How does a nanobody grip a surface where greasy side chains are interspersed with polar and charged ones? The site considered here, on the glutaredoxin-type arsenate reductase of a Flavobacteriaceae bacterium, spans strands, a helix and the loops around them. Covering its leucines and isoleucines means also covering polar groups, which need new partners if they are to give up water. All structures and binding outcomes here were computed, and none was tested by experiment.

The target sequence: MLIYHNPRCRKSREALDYLNQLNIDLSIILYLSNPLNKKNIIDLLSKLKIKAIDLVRKNELLWKSDYSKKILNEDEVISIIIDNPKLIERPVIEYKETAVIARPIEKLYDFLKNIKP

The starting nanobody: QVQLVESGGGLVQAGGSLRLACIASGRTSTLHFTAWFRQAPGKEREFVAAILLEDGSTYYGESVKGRFTISRDNAKNTVYLQMNRLKPEDTAVYFCAATDSGYVTVKRAESYNFWGQGTQVTVSS

The predicted pose of the binder on its target:
């Protein structure tokens, strides 16, 4: 099981703490220090079953100032995310071909029930 | 580029305590995780504990949970392992390990690319 983790985010730490208490083989991606490429983002969006705009933290100052009023296609949003990984909503939990954004934490609880060992 | 030095090992009687230290030098600002592994004679290397340096979150092997505590002092580039209620089965060489990788499977030794020389801990009955 894989978590896309931001150590400075309380919601990300809560999800990590919960997963750590499980007896599972946990992998961690520090995506702010280990940047994701285009293939990584496309694969993640497919597992989440969302558009790139739905992965964006729209309340970030950078997004509001530079991008919120623009008409952007899917590839343009993906490129913005790659260049500005702080815009990625977090935490994201991935297992096999599925993923969830654990906001609120109850989405993680539901995700774990559905992927039963 | 990163050197790890363990200290604090030794001989202690069962029920006693030891505190290990792992001091990092070199390009330490790139490190994300520091961990302790141990190896007893004739056994495979075992995960003991790890800490994520950025947020202080901790991870423990099942056999040491509740008895051992990992902690950090980032200003001193030092990670500590407090070992309480020691048992003879805790007898091993204890290795400090670290990684600068942003992709880590925490309990796997293969995720760690910097290793200390090890310090002996011996617990007498």
């Amino acid at each position: 099981m894989l978590i896309y983790h931001n150590p400075r985010c309380r919601k990300s730490r809560e999800a990590l703490d919960y997963l750590n208490q499980l007896n599972i083989d946990l992998s961690i991606i520090l995506y702010l220090s280990n940047p994701l490429n285009k293939k990584n983002i496309i694969d993640l969006l497919s597992k989440l079953k969302i558009k790139a705009i739905d992965l964006v933290r729209k309340n970030e100052l950078l997004w509001k100032s530079d991008y919120s009023k623009k008409i952007l296609n899917e590839d343009e949003v993906i490129s913005i995310i790659i260049d500005n990984p702080k815009l990625i909503e977090r935490p994201v939990i991935e297992y096999k071909e599925t993923a969830v954004i654990a906001r609120p934490i109850e989405k993680l609880y539901d995700f774990l029930k559905n992927i039963k060992p | 580029q990163v050197q790890l030095v363990e200290s604090g090992g030794g001989l202690v009687q069962a029920g006693g305590s030891l505190r290990l230290a792992c001091i990092a030098s070199g390009r330490t600002s790139t490190l994300h995780f520091t961990a302790w592994f141990r190896q007893a004679p004739g056994k495979e290397r075992e995960f003991v504990a790890a800490i994520l340096l950025e947020d202080g979150s901790t991870y423990y092997g099942e056999s040491v949970k509740g008895r051992f505590t990992i902690s950090r002092d980032n200003a001193k580039n030092t990670v500590y392992l407090q070992m309480n209620r020691l048992k003879p089965e805790d007898t091993a060489v204890y290795f400090c390990a670290a990684t600068d990788s942003g992709y880590v499977t925490v309990k796997r030794a293969e995720s760690y690319n910097f290793w200390g020389q090890g310090t002996q801990v011996t617990v007498s009955s």

Residues are numbered sequentially along each chain, without an antibody numbering scheme. In the starting model, the binder's CDR3 ran along the target from Leu26 to Leu30, hydrogen bonding backbone to backbone. CDR2 reached toward the target's His5, Pro7, Arg13 and Asn20, while CDR1 rested against its Ile28 and Leu30. Each trial was compared with the parent, meaning the best design up to that point.

The first trial made the swap V106I in CDR3, and predicted affinity was higher. Like the valine, Ile106 formed a backbone hydrogen bond with the target's Leu26 and leaned on its Ile28. Isoleucine keeps the branched shape that suits an extended strand and adds a carbon, which may have filled this greasy spot better. The contacts alone did not explain the gain, since the binder's Leu52 and Tyr59 actually eased away from the target's Leu30 and Ile28. This design became the parent.

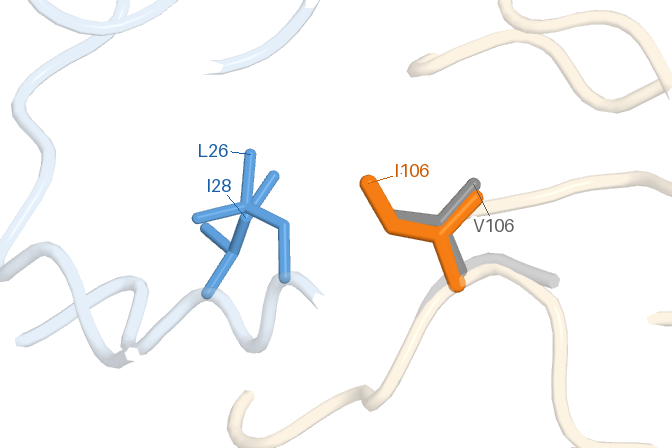
V106I beside the target's Leu26 and Ile28, with the old side chain in gray, the new one in orange and target residues in blue. In every panel, a dashed line is a polar contact in that particular model; some don't hold up in repeat predictions, and the text doesn't count them.

With H32W in CDR1, the design scored far below the parent. His32 had rested on the target's Leu30, and tryptophan kept that contact while reaching Ser33 as well. Elsewhere, the binder's Glu54 gained a salt bridge to the target's Arg8, and its Glu62 met Asn23. Nothing in these additions accounts for the drop, though the larger ring may have nudged the nanobody into a less favorable position.

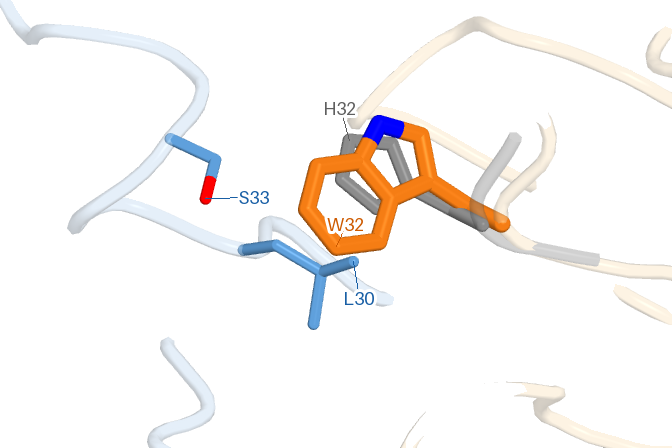
H32W with the target's Leu30 and Ser33.

The CDR3 swaps G102D and R108D were tried together, and the pair was predicted to bind much worse. Asp102 retained the glycine's backbone hydrogen bond with the target's Leu30 and added contacts with Ser33 and Asn34. Arg108, which formed a salt bridge with the target's Asp25 in the starting model, only grazed it in the parent, and Asp108 made no lasting contact. Losing glycine's flexibility could have strained the loop, or a negative charge near Asp25 could have been repelled. The trial could not separate the two.

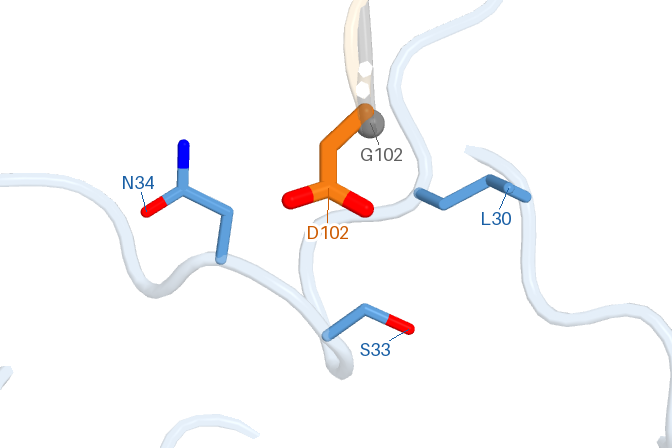
G102D with the target's Leu30, Ser33 and Asn34.

D55I, in CDR2, underperformed in silico. Asp55 had hydrogen bonded to the target's His5 while lying against its Pro7 and Arg13. Isoleucine still touched the proline and arginine, but a hydrocarbon side chain can neither accept a hydrogen bond nor complement a positive charge. Either shortcoming might explain the loss, which came despite a new salt bridge from the binder's Glu54 to the target's Arg8.

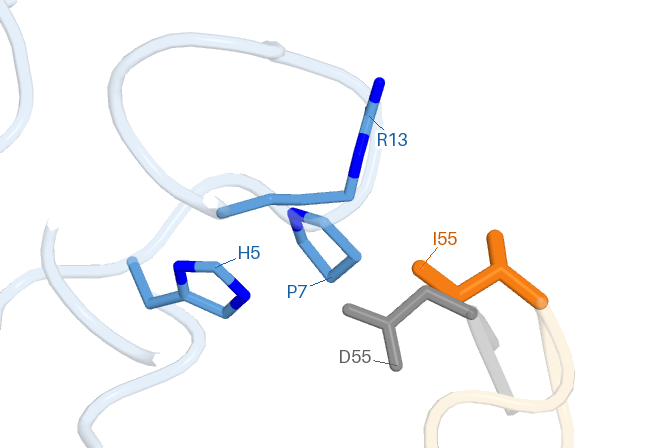
D55I with the target's His5, Pro7 and Arg13.

Back in CDR3, K107Y left predicted affinity much lower. Lys107 had only brushed the target's Asn23, whereas tyrosine made a hydrogen bond to Asn20, so the contacts did not explain the result. Possibly a rigid ring fitted poorly here, or the lysine's charge had been useful near the target's Asp25.

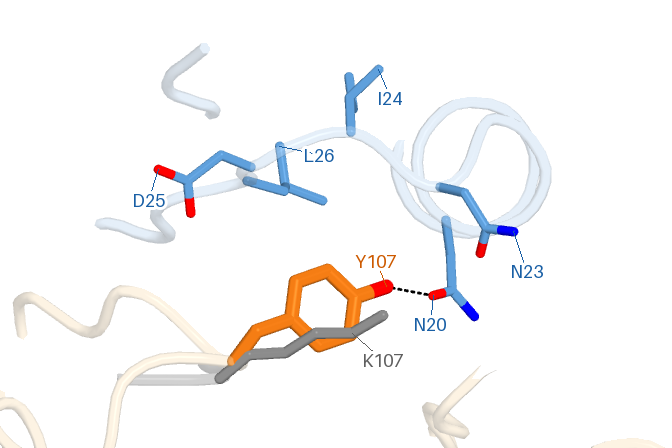
K107Y with the target's Asn20 and the stretch from Asn23 to Leu26.

The next trial combined S29D in CDR1 with Y103F in CDR3 and scored about level with the parent. Neither serine nor aspartate at binder position 29 held on to the target. Phe103 lay against the target's Leu2, Ser27 and Ile29, just as tyrosine had, suggesting that the ring supplied the contact and the hydroxyl was dispensable. The parent stayed as it was.

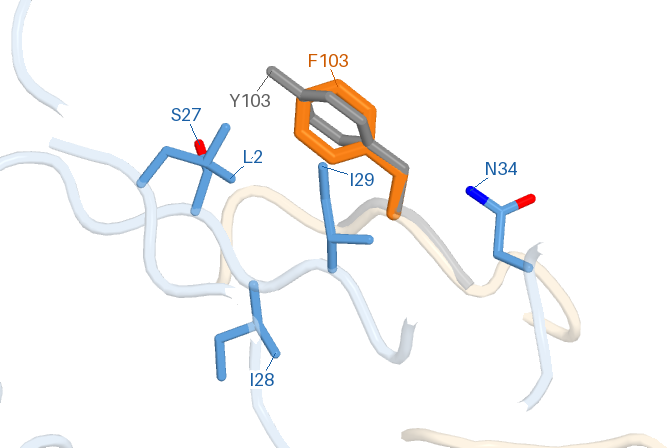
Y103F with the target's Leu2, Ser27, Ile28, Ile29 and Asn34.

The CDR2 swap L52D scored far below the parent. Leu52 had been in only light contact with the target's His5, Pro7 and Leu30, yet with aspartate there the complex could not be modelled with confidence. That left no reliable new contacts to inspect. A plausible reading is that a carboxylate was costly to strip of water in such largely nonpolar surroundings.

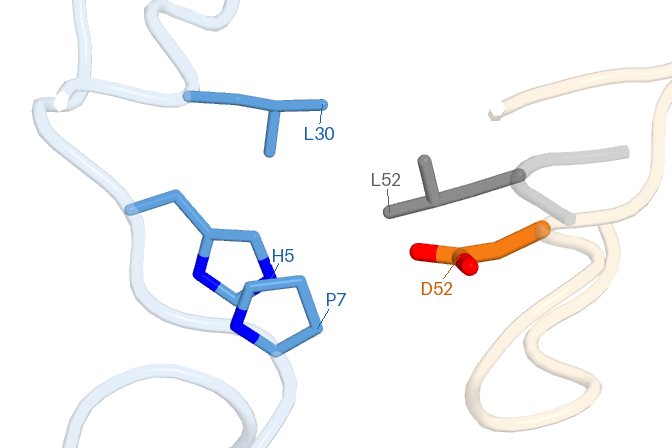
L52D with the target's His5, Pro7 and Leu30.

T105L, in CDR3, was predicted to bind much worse. Thr105 had hydrogen bonded to the target's Ser27, which leucine could only lean against. The neighboring binder residue, Ile106, also lost its backbone hydrogen bond with the target's Leu26. Threonine offers both a hydroxyl and a compact, strand-friendly shape, and removing them appears to have loosened the pairing between the chains.

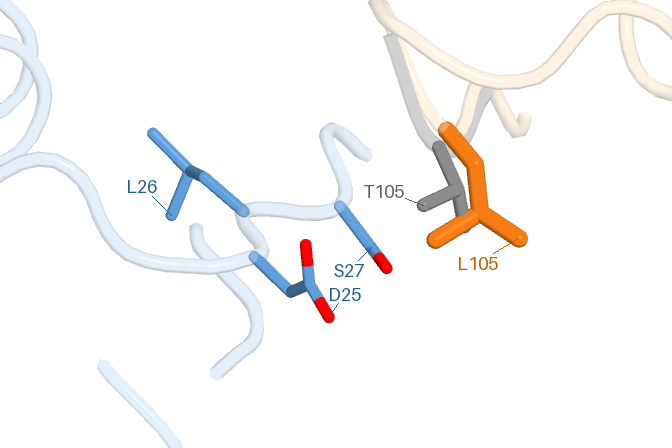
T105L with the target's Asp25, Leu26 and Ser27.

Y59H, in CDR2, outperformed the parent in silico. Tyr59 had rested against Asn20 on the target's helix, and the smaller histidine kept that contact while adding a hydrogen bond to it. Other binder residues also settled in: Leu52 against the target's Leu30, Glu62 against Asn23 and Ile106 against Leu26. The gain could have come from the new bond or from a closer fit overall. His59 was carried forward alongside Ile106.

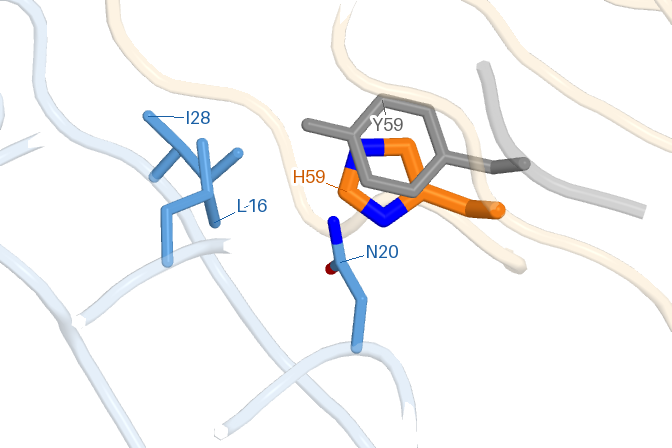
Y59H with the target's Leu16, Asn20 and Ile28.

S29D was then tried alone, and predicted affinity was essentially unchanged. As before, this CDR1 position made no persistent contact with the target as either serine or aspartate, so the added charge probably just faced water. The swap was not kept.

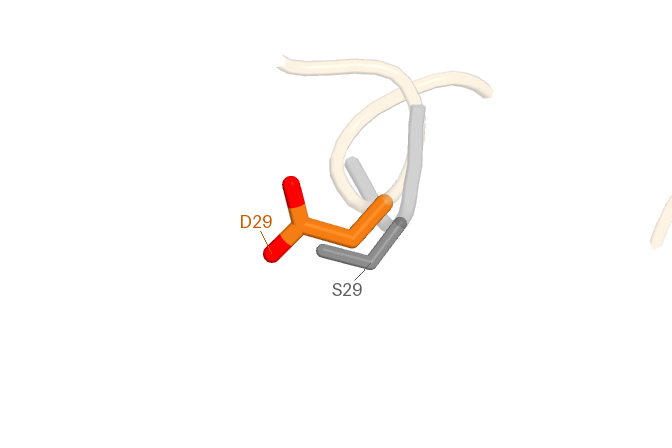
S29D, with no target residue near enough to be drawn.

H59Q also scored about the same as the parent. Glutamine gave up the histidine's hydrogen bond to the target's Asn20 and only skimmed Asn20, Ile24 and Leu26. That argues against the bond being the whole reason histidine had outscored tyrosine. Both histidine and glutamine are polar and less bulky than tyrosine, so relief of crowding in CDR2 fits the results better. His59 stayed.

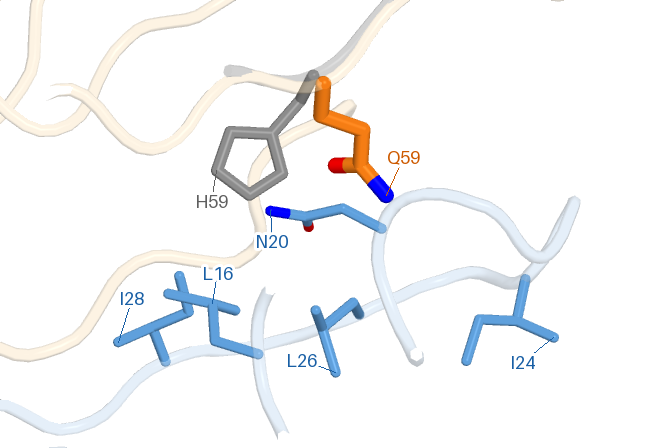
H59Q with the target's Leu16, Asn20, Ile24, Leu26 and Ile28.

Pairing T58H in CDR2 with Y103F in CDR3 gave a design that was predicted to bind better. His58 preserved the threonine's backbone hydrogen bond to the target's Asn20, and Phe103 again covered its Leu2, Ser27 and Ile29. The visible change was in CDR1, where the binder's Phe33 gained a contact with the target's Leu30. Y103F had made little difference in its earlier pairing, which hints at a role for His58, but T58H was never tried alone and the credit belongs to the pair. Both swaps entered the parent.

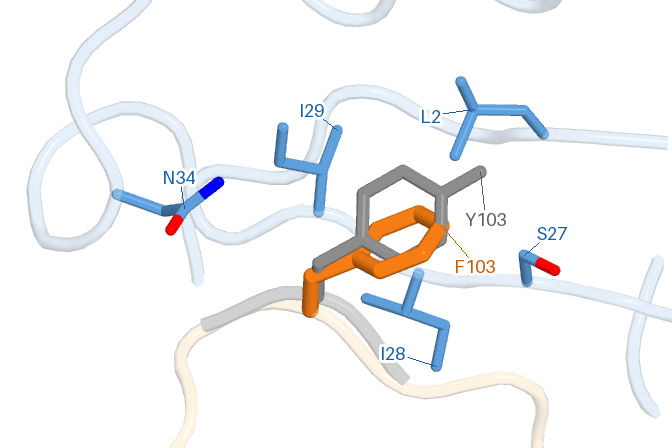
Y103F with the target's Leu2, Ser27, Ile28, Ile29 and Asn34.

V104I in CDR3 left predicted affinity about where it was. Valine and isoleucine made the same backbone hydrogen bond with the target's Ile28, and the extra carbon found no new partner. This position seems to work mainly through its main chain, which either branched residue can support. The parent kept valine.

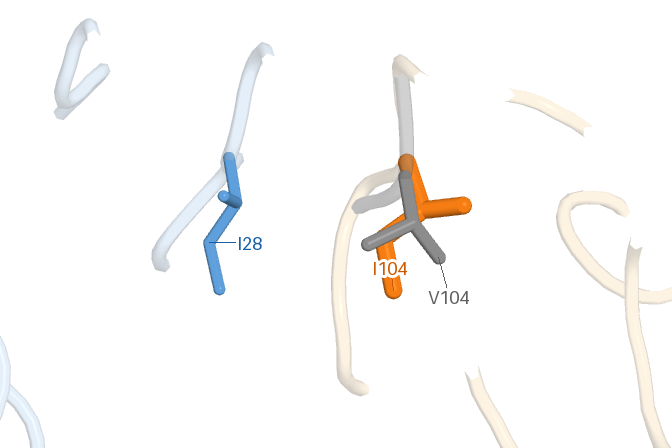
V104I with the target's Ile28.

Two CDR2 swaps, L52M and S57K, together underperformed by a wide margin in silico. Methionine left the leucine's contact with the target's Leu30 and lay against His5 and Pro7. Lysine traded the serine's contact with the target's Leu16 for a salt bridge with Asp17. Meanwhile, the binder's Asp55 lost its hydrogen bond to His5 and its contact with Arg13, and Glu62 parted from Asn23. The longer side chains may have displaced the loop, although neither can be blamed individually.

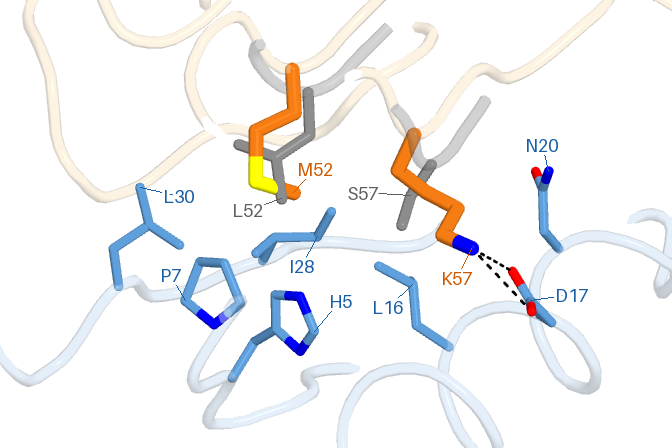
L52M and S57K with target residues including His5, Pro7, Leu16, Asp17 and Leu30.

With D55N in CDR2, predicted affinity was lower. Asparagine kept the hydrogen bond to the target's His5 and added one to the backbone of Pro7, which the binder's Leu52 now touched too. However, it lost the contact with the target's Arg13. Isoleucine had kept that contact without the hydrogen bond and had also scored below its parent. Both replacements removed the negative charge, so attraction between Asp55 and the nearby arginine is the simplest shared explanation.

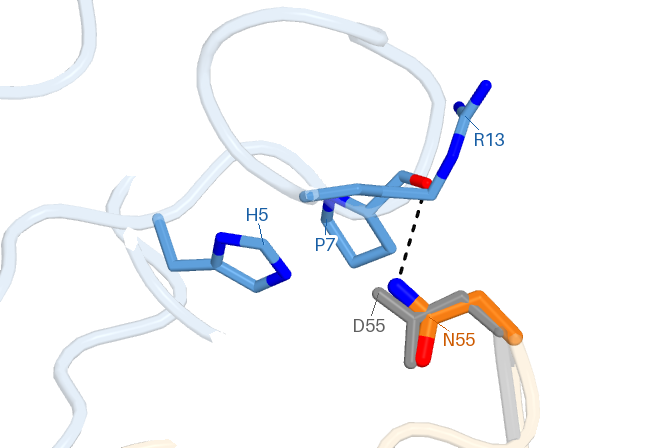
D55N with the target's His5, Pro7 and Arg13.

E54G in CDR2, combined with T105F in CDR3, was predicted to bind far worse. Glycine retained only a trace of the glutamate's contact with the target's Pro7, and phenylalanine sat against Ser27 without the threonine's hydrogen bond. The binder's Phe33 also lost touch with the target's Leu30, and its framework Lys65 lost a hydrogen bond to the backbone of Gln21. The damage echoed T105L, though the glycine may have contributed.

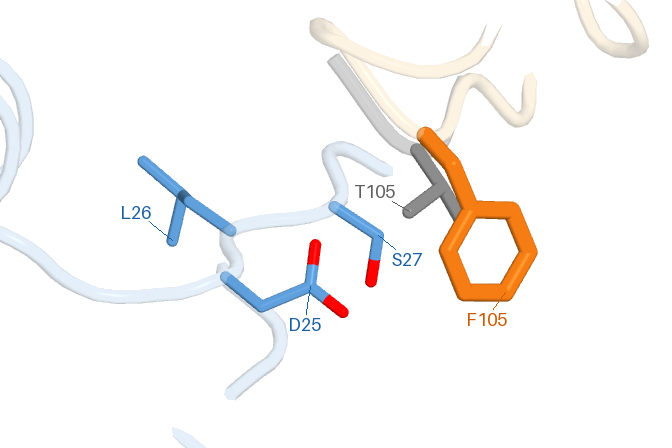
T105F with the target's Asp25, Leu26 and Ser27.

The best design overall carried T58H, Y59H, Y103F and V106I. It scored far above the starting nanobody, and its interface was modelled with confidence.

Its sequence: QVQLVESGGGLVQAGGSLRLACIASGRTSTLHFTAWFRQAPGKEREFVAAILLEDGSHHYGESVKGRFTISRDNAKNTVYLQMNRLKPEDTAVYFCAATDSGFVTIKRAESYNFWGQGTQVTVSS

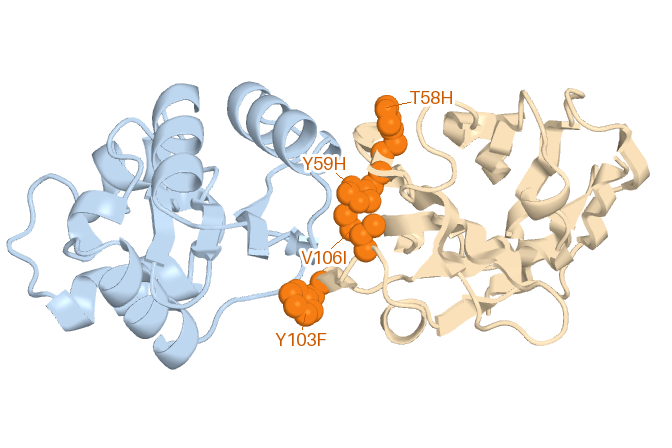
The final complex, with the target in pale blue, the binder in pale orange and side chains that differ from the start as orange spheres.

For this target, the predictions favor a CDR3 whose backbone pairs with the target's Leu26, Ile28 and Leu30 through binder positions 106, 104 and 102. Along that stretch, they favor an aromatic ring at 103, valine or isoleucine at 104, threonine at 105 to hydrogen bond with the target's Ser27, and isoleucine at 106. In CDR2, they favor leucine at 52, aspartate at 55 facing the target's His5 and Arg13, and a modestly sized polar residue at 59 beside its Asn20. His58 is supported in company with Phe103. In CDR1, His32 and Phe33 cover the target's Leu30, while position 29 tolerates serine or aspartate.

The predictions disfavor a negative charge at binder position 52, a neutral replacement at 55, a bulky hydrophobe at 105, tryptophan at 32 and tyrosine at 107. The paired aspartates at 102 and 108 and the paired longer side chains at 52 and 57 are also best avoided. Several variants gained a hydrogen bond or salt bridge and still lost predicted affinity, so the models favor small adjustments that preserve the backbone pairing and the fit of CDR2.